Target, an MmcQ/YjbR family DNA-binding protein: MSYEQVISKIVREEGVEHSTMMSTPCIRYKGQFMSMMFDRENALIIKVSADRVNELIAQGRGLEFNFTKKRFKEWVLIPLDYEADYESYIYEALEYAKTKA

Starting binder, a nanobody: AVQLQASGGGFVQPGGSLRLSCAASGFTFSTANMGWFRQAPGKEREFVSAISSNGGYTYYADSVKGRFTISRDNSKNTVYLQMNSLRAEDTATYYCARDVFPGSFLGDDDDEYEVWGQGTQVTVSS

Computed backbone of the complex, before any changes:
């Protein structure tokens, strides 16, 4: 599913809401950043554990996010080539955010 | 200049209580998420608690859940940490910090925070 199709569904989940991250539309779980489209790279950003980020990169599914002065080790880029799997990845981000509660 | 000033530390016996305060200046406090971290000698700085800009969301490290309560008063530009049932392992310098892009981060990673105050010492000993 496209990012837009997924977010139209997932914002109905308890605690998931539309928000912004540095003026870019995003979704959050109870204030925790979950996901957004990163238009500069035509890729999805999801927030998952640092170990899962490294795993996704090693599998060739993800790319390192390194576009800010501070490196966010829990952010990974998922290329648009894997758009068919965006729903699964965004729900991984939701489950990760739930572990912080 | 952006500043955070933590205070309220001291000596306390196990089982006792302390309330820490962190006064903020030089930025729009009501737009920022705030966190408390602590560092014991010879250890890395660790997450304690975080609170969203409007106070609607709070998060705690597992080691302090049920014992510590974070709160904020945006009219006073102050974030608080009420610490109850204190233990020897809570001994540390406690720091407050502002999230790196105000209102954007509410996590437990110190990379998500900046503008670290001087800290206030909490010592729990019999």
């Amino acid at each position: 599913m496209s990012y837009e199709q997924v977010i139209s569904k997932i914002v109905r989940e308890e605690g998931v809401e539309h928000s912004t991250m540095m003026s870019t539309p995003c979704i959050r779980y109870k204030g925790q950043f979950m996901s957004m489209m990163f238009d500069r790279e035509n890729a999805l950003i999801i927030k998952v554990s640092a170990d899962r980020v490294n795993e996704l990169i090693a599998q060739g599914r993800g790319l390192e996010f390194n576009f800010t002065k501070k490196r966010f080790k829990e952010w990974v880029l998922i290329p648009l080539d894997y758009e068919a799997d965006y729903e699964s990845y965004i729900y991984e981000a939701l489950e990760y955010a739930k572990t912080k509660a | 200049a952006v500043q955070l000033q933590a205070s309220g530390g001291g000596f306390v016996q196990p089982g006792g209580s302390l309330r820490l305060s962190c006064a903020a200046s030089g930025f729009t406090f009501s737009t920022a998420n705030m966190g408390w971290f602590r560092q014991a000698p010879g250890k890395e700085r660790e997450f304690v608690s975080a609170i969203s800009s409007n106070g609607g969301y709070t998060y705690y490290a597992d080691s302090v859940k049920g014992r510590f309560t974070i709160s904020r008063d945006n009219s006073k530009n102050t974030v608080y940490l009420q610490m109850n049932s204190l233990r020897a392992e809570d001994t540390a310098t406690y720091y407050c910090a502002r999230d790196v892009f105000p209102g954007s981060f509410l996590g437990d990673d110190d990379d998500e925070y900046e503008v670290w105050g001087q800290g206030t010492q909490v010592t729990v000993s019999s």

Numbering runs sequentially along each chain, not by an antibody scheme. The target site is a hydrophobic patch (Met21, Met22, Phe72, Trp75) with many basic neighbours, including Arg28, Lys47, Lys70, Lys73 and Lys100. The binder's CDR3 covers the patch and brings acidic residues to the lysines, while CDR2 rests near target Lys30 and the target's C-terminus. All structures and binding effects here come from computation, not measurement.

## Trial 1: Val100Glu

With Val100Glu, the binder is predicted to bind far less readily than the starting design, which remains the reference. CDR3 Val100 rests against target Phe72, and the variant has no reliable pose. The likely cost is placing a charge against a nonpolar ring.

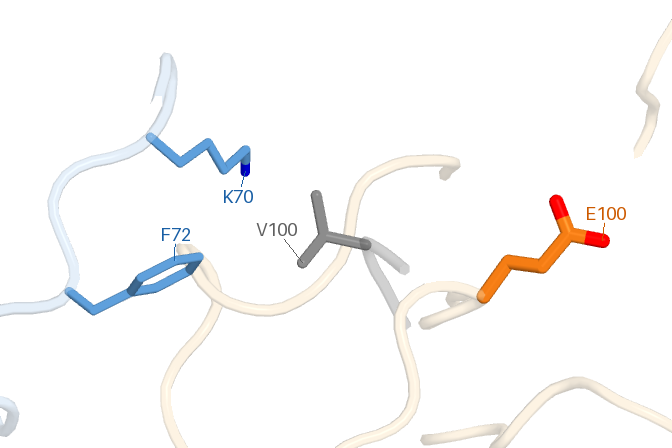
Val100Glu overlaid on the earlier pose, with the old side chain gray, the new one orange, and target Lys70 and Phe72 blue. Throughout, dashed lines are the polar contacts of just the one model drawn; the text counts only contacts that most of the models share.

## Trial 2: Tyr59Phe

Per the model, Tyr59Phe severely impairs recognition, so it is dropped. In CDR2, phenylalanine still touches target Gln32 and Ala101 but loses the Lys100 contact and the hydrogen bond to the Lys30 backbone. Only a hydroxyl is removed, which suggests that this bond is an important anchor.

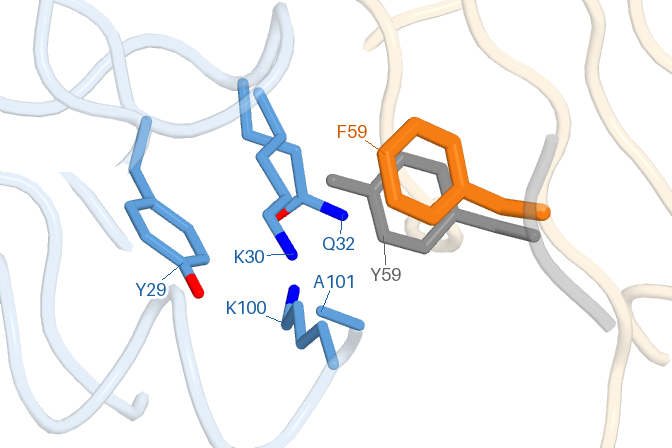
Tyr59Phe beside target Lys30, Gln32, Lys100 and Ala101.

## Trial 3: Thr31Asp/Ser104Gly

The prediction is that Thr31Asp/Ser104Gly strengthens binding, making this the new reference. CDR1 position 31 has no lasting target contact before or after. In CDR3, Gly104 gives up serine's contact with target Met21 but keeps the backbone hydrogen bond to Arg28.

Binder Phe101 now reaches Met21, Gly103 also bonds to Arg28, and target Gln32 trades its hydrogen bond with binder Leu106 for one with Tyr59. Glycine may let the loop settle closer, though neither mutation is tested alone.

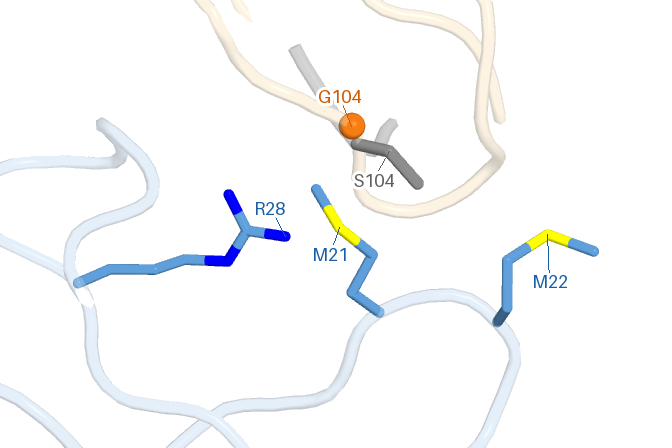
Ser104Gly beside target Met21, Met22 and Arg28.

## Trial 4: Gly104Thr/Asp108Gly

One would expect Gly104Thr/Asp108Gly to bind far more weakly than the reference, which stands. No dependable pose emerges. Threonine adds bulk where CDR3 bonds to target Arg28, and removing binder Asp108 sacrifices a salt bridge to target Lys100. Either could be responsible.

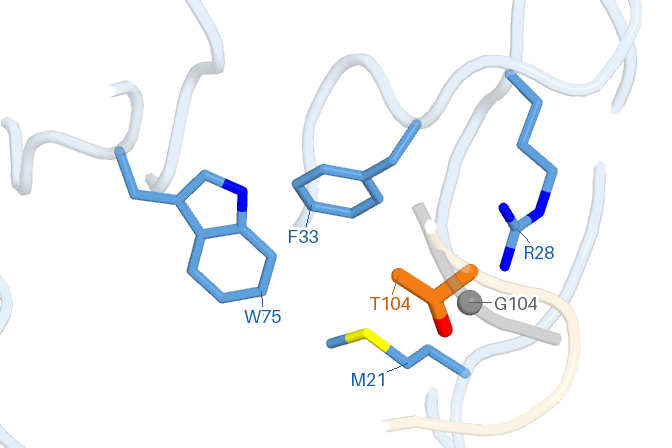
Gly104Thr with target Met21, Arg28, Phe33 and Trp75.

## Trial 5: Gly104Thr

Predicted affinity after Gly104Thr alone is greatly reduced, so glycine stays. Threonine keeps the bond to target Arg28 and touches Met21, as serine did. However, binder Phe101 loses Met21, Phe105 loses its backbone bond to target Phe33, and the Gln32 hydrogen bond reverts from binder Tyr59 to Leu106. The branched side chain seems to gain its contact by displacing its neighbours.

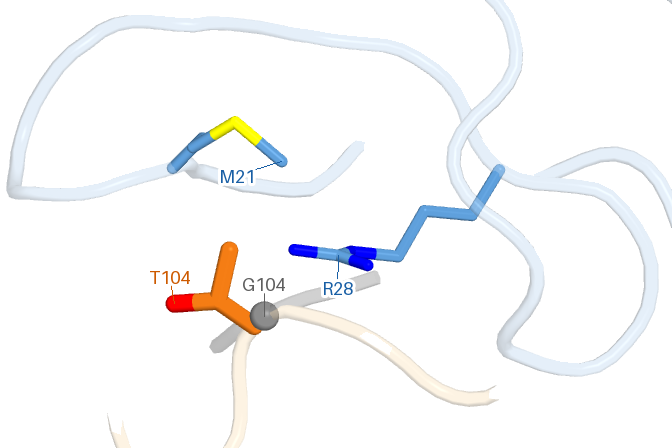
Gly104Thr beside target Met21 and Arg28.

## Trial 6: Phe101Trp/Phe105Arg

Carrying Phe101Trp/Phe105Arg, the binder is predicted to bind much less readily, and the pair is discarded. Both CDR3 phenylalanines cover target Met21 and Phe72, with Phe105 also reaching Lys47 and Trp75. The variant cannot be placed with confidence. Tryptophan may crowd the patch, and arginine would bring positive charge near Lys47.

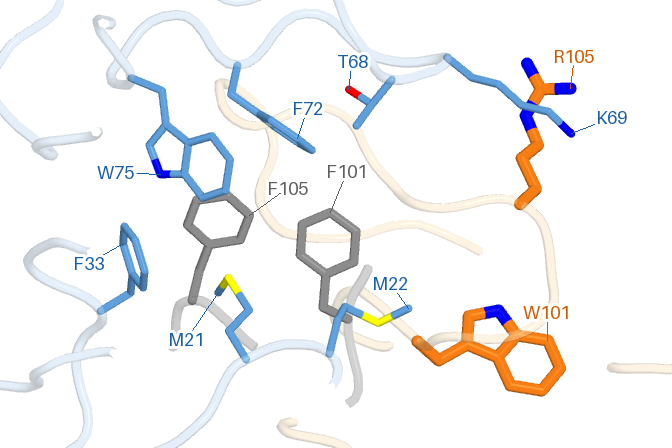
Phe101Trp/Phe105Arg overlaid on the earlier pose, with target Met21, Met22, Phe72 and Trp75.

## Trial 7: Tyr113His

Per the model, Tyr113His badly impairs recognition, so tyrosine is kept. This CDR3 residue bonds to target Lys70 through its backbone, which histidine could also do, yet the variant's pose is uncertain. The contacts don't explain this result.

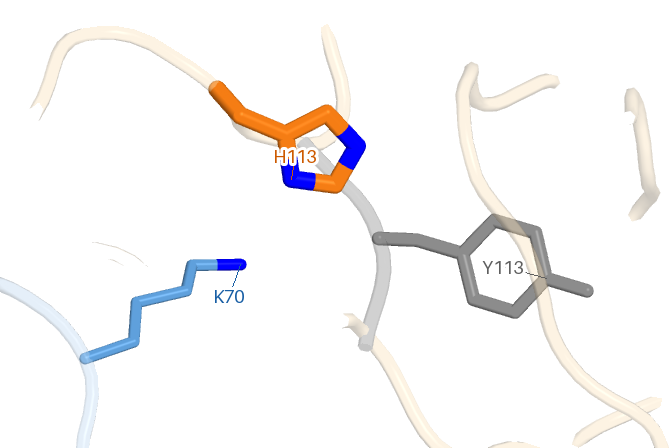
Tyr113His overlaid on the earlier pose beside target Lys70.

## Trial 8: Phe101Leu/Gly104Leu

The prediction is that Phe101Leu/Gly104Leu weakens binding sharply, leaving the reference unchanged. The pair removes the ring lying on target Met21, Met22 and Phe72 and adds bulk beside Arg28, and no convincing pose results. Crowding at binder position 104 would fit trial 5, so Leu101 can't be judged separately.

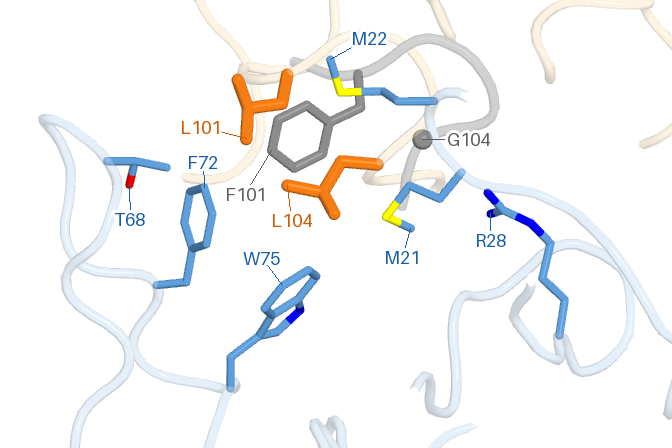
Phe101Leu/Gly104Leu with target Met21, Met22, Arg28 and Phe72.

## Trial 9: Gly104Leu/Asp111Trp

One would expect Gly104Leu/Asp111Trp to bind much more weakly than the reference, and neither mutation is kept. Besides filling position 104 again, it removes the CDR3 carboxylate that pairs with target Lys73. Both changes are plausible liabilities, but there is no trustworthy pose to inspect.

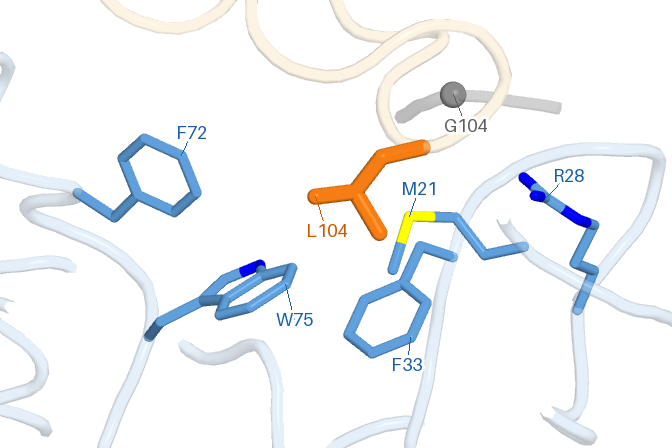
Gly104Leu with target Met21, Arg28, Phe33 and Trp75.

## Trial 10: Tyr57Gln/Gly103Leu

Computed affinity after Tyr57Gln/Gly103Leu falls steeply, so the reference holds. CDR2 Tyr57 lies against target Lys30 and Gly31, while the backbone of CDR3 Gly103 bonds to Arg28. The variant finds no reliable placement, perhaps because glutamine lacks the flat ring or because leucine doesn't fit.

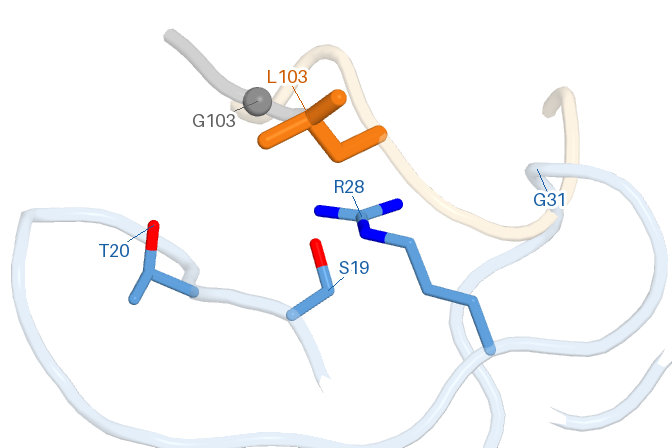
Gly103Leu overlaid on the earlier pose, with target Ser19, Thr20, Arg28 and Gly31.

## Trial 11: Pro102Leu/Phe105Val

With Pro102Leu/Phe105Val, the binder is predicted to bind more readily, and both CDR3 mutations enter the reference. Pro102 only grazes target Met21 and Met22, whereas Leu102 lies against Met22 and shares a backbone hydrogen bond with it. Val105 keeps the backbone bond to target Phe33 and the Trp75 contact, but lets go of Met21, Lys47 and Phe72.

Binder Phe101 gains target Thr68 and Trp75, possibly using the vacated room. The gain comes even though target Lys70 loses its bond to binder Tyr113 and now sits near the like-charged framework Arg45.

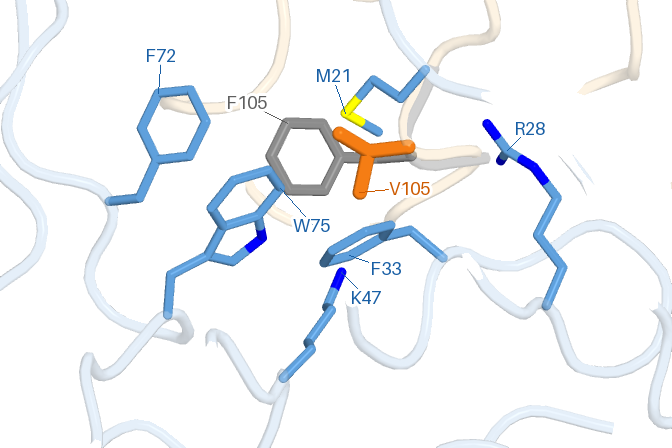
Phe105Val with target Met21, Phe33, Lys47, Phe72 and Trp75.

## Trial 12: Gly104Arg/Asp111Tyr

Per the model, Gly104Arg/Asp111Tyr strongly impairs recognition and is set aside. The binder adopts a different pose. Arg104 loses the bond to target Arg28 and merely brushes Lys100, while Tyr111 retains none of aspartate's contacts with target Lys70, Phe72 and Lys73. Added bulk and a more positive loop probably both suit this basic site poorly.

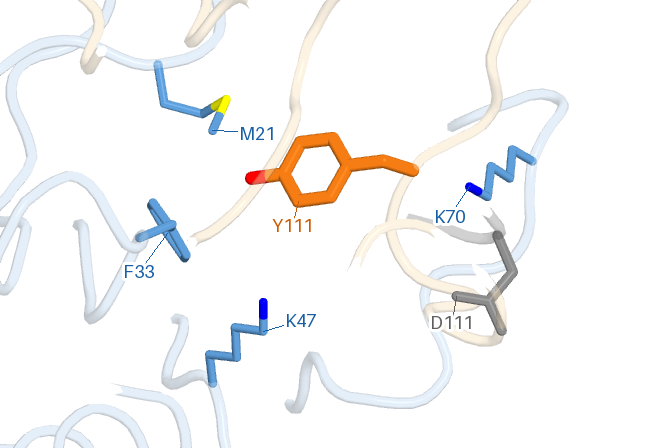
Asp111Tyr, with the old binder overlaid on the new pose and target Met21, Phe33, Lys47 and Lys70 drawn.

## Trial 13: Leu102Pro

The prediction is that the reversion Leu102Pro weakens binding, so leucine stays. Proline keeps the backbone hydrogen bond with target Met22 but loses the packing against it, and a new salt bridge from binder Asp111 to target Lys70 doesn't compensate. Leucine therefore contributes when Val105 is present, probably through hydrophobic contact.

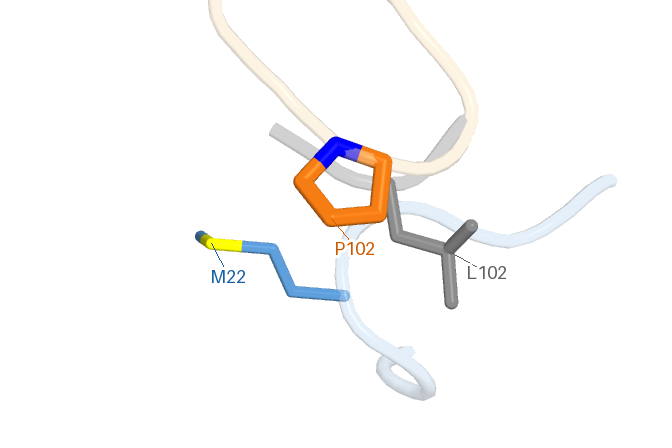
Leu102Pro beside target Met22.

## Trial 14: Tyr59Gln/Asp111Trp

One would expect Tyr59Gln/Asp111Trp to bind far more weakly than the reference, which is retained. Binder Tyr59 hydrogen-bonds to target Lys30 and Gln32, and Asp111 holds both the backbone and the charge of Lys73. Disturbing two polar anchors together may be why no clear pose appears.

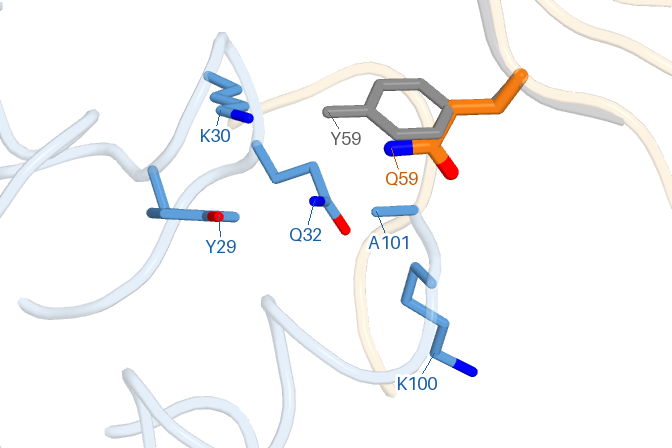
Tyr59Gln overlaid on the earlier pose, with target Lys30, Gln32, Lys100 and Ala101.

## Trial 15: Glu112Asp/Tyr113Phe

Modelled affinity after Glu112Asp/Tyr113Phe is much lower, and the pair is dropped. CDR3 Glu112 pairs with target Lys47 and leans on Phe72, which a shorter aspartate may not manage. The variant's pose is unresolved, though, and Tyr113 could matter despite having no persistent target contact, given trial 7.

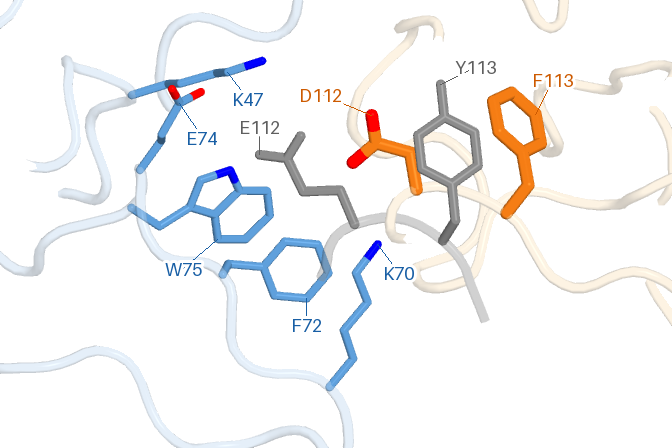
Glu112Asp/Tyr113Phe with target Lys47, Lys70, Phe72 and Glu74.

## Trial 16: Tyr59Phe/Leu106Ile

Carrying Tyr59Phe/Leu106Ile, the binder is predicted to bind far less readily, so the reference stands. No reliable pose is found. Losing the hydroxyl that bonds to target Lys30 was already costly in trial 2 and may suffice here. The effect of isoleucine, where CDR3 meets target Gly31, remains unknown.

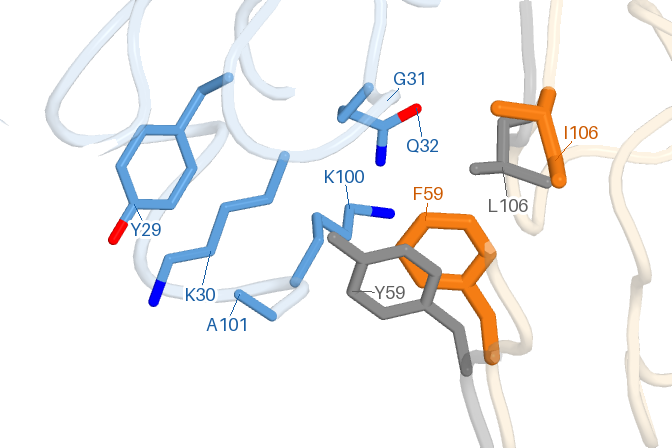
Tyr59Phe/Leu106Ile with target Lys30, Gly31 and Gln32.

## Trial 17: Leu102Trp

Per the model, Leu102Trp severely impairs recognition and is not kept. Leucine sits against target Met22, whereas the tryptophan variant has no well-defined placement. The indole is probably too large to preserve that packing and the accompanying backbone bond.

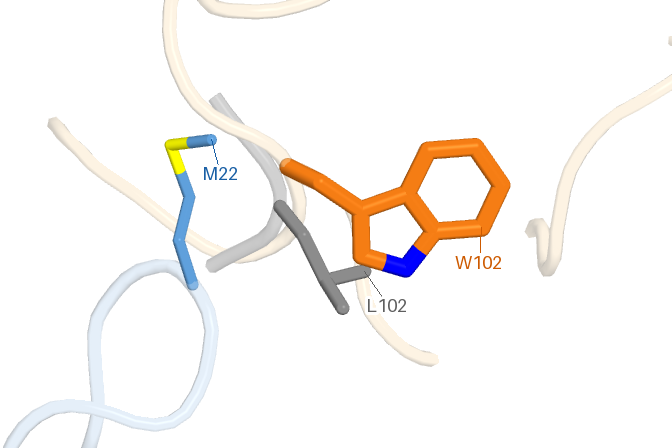
Leu102Trp beside target Met22.

## Trial 18: Asp110Glu

The prediction is that Asp110Glu strengthens binding, and it joins the reference. CDR3 Asp110 only skims target Lys70 and Lys73, and glutamate makes no lasting contact, so the benefit looks indirect. Binder Asp111 gains a salt bridge to Lys70, Arg45 no longer sits near that lysine, and Val105 reaches target Lys47. Better charge pairing may outweigh the contacts lost by binder Phe101 with Trp75 and Asp111 with Phe72.

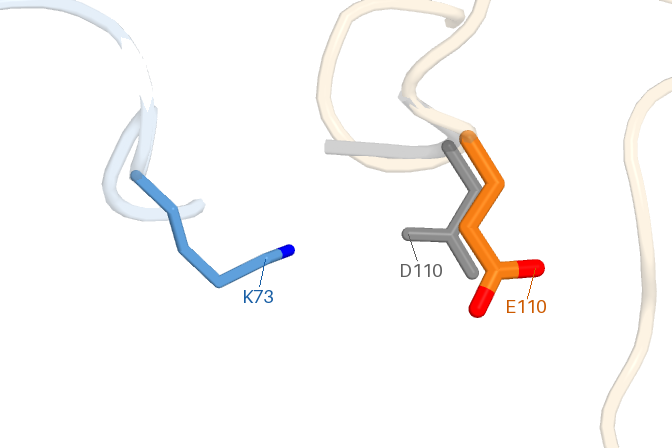
Asp110Glu beside target Lys73.

## What the target wants

The best design carries Thr31Asp/Pro102Leu/Ser104Gly/Phe105Val/Asp110Glu. It is predicted to bind far better than the start, with a confidently modelled interface.

Final sequence: AVQLQASGGGFVQPGGSLRLSCAASGFTFSDANMGWFRQAPGKEREFVSAISSNGGYTYYADSVKGRFTISRDNSKNTVYLQMNSLRAEDTATYYCARDVFLGGVLGDDEDEYEVWGQGTQVTVSS

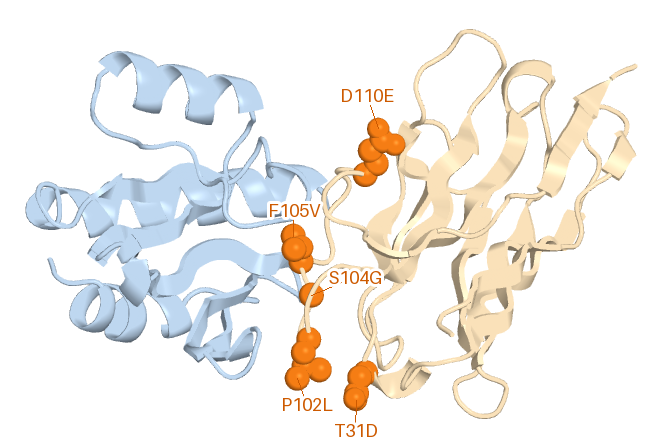
The final complex, with the target pale blue, the binder pale orange and side chains that differ from the start as orange spheres.

The predictions favor a CDR3 that is hydrophobic over the patch. Binder Val100 and Phe101 cover target Phe72, with Phe101 extending to the methionines, and leucine suits position 102 better than proline or tryptophan. Binder Gly103 and Gly104 present bare backbone to target Arg28, while position 105 bonds to the Phe33 backbone, with valine sufficient alongside Leu102.

Around the patch, they favor acids facing the target's lysines: binder Asp108 with Lys100, Asp109 with Lys73, Asp111 with Lys70 and Lys73, and Glu112 with Lys47. Glutamate at 110 appears to help indirectly. In CDR2, keep Tyr57 against target Lys30 and Gly31, and keep the hydroxyl of Tyr59.

The clearest things to avoid in the binder are glutamate at 100, phenylalanine at 59, tryptophan at 102, bulk at 104 and histidine at 113. Replacing Asp108, Asp111 or Glu112 also looks unfavorable, though that evidence comes only from paired mutations.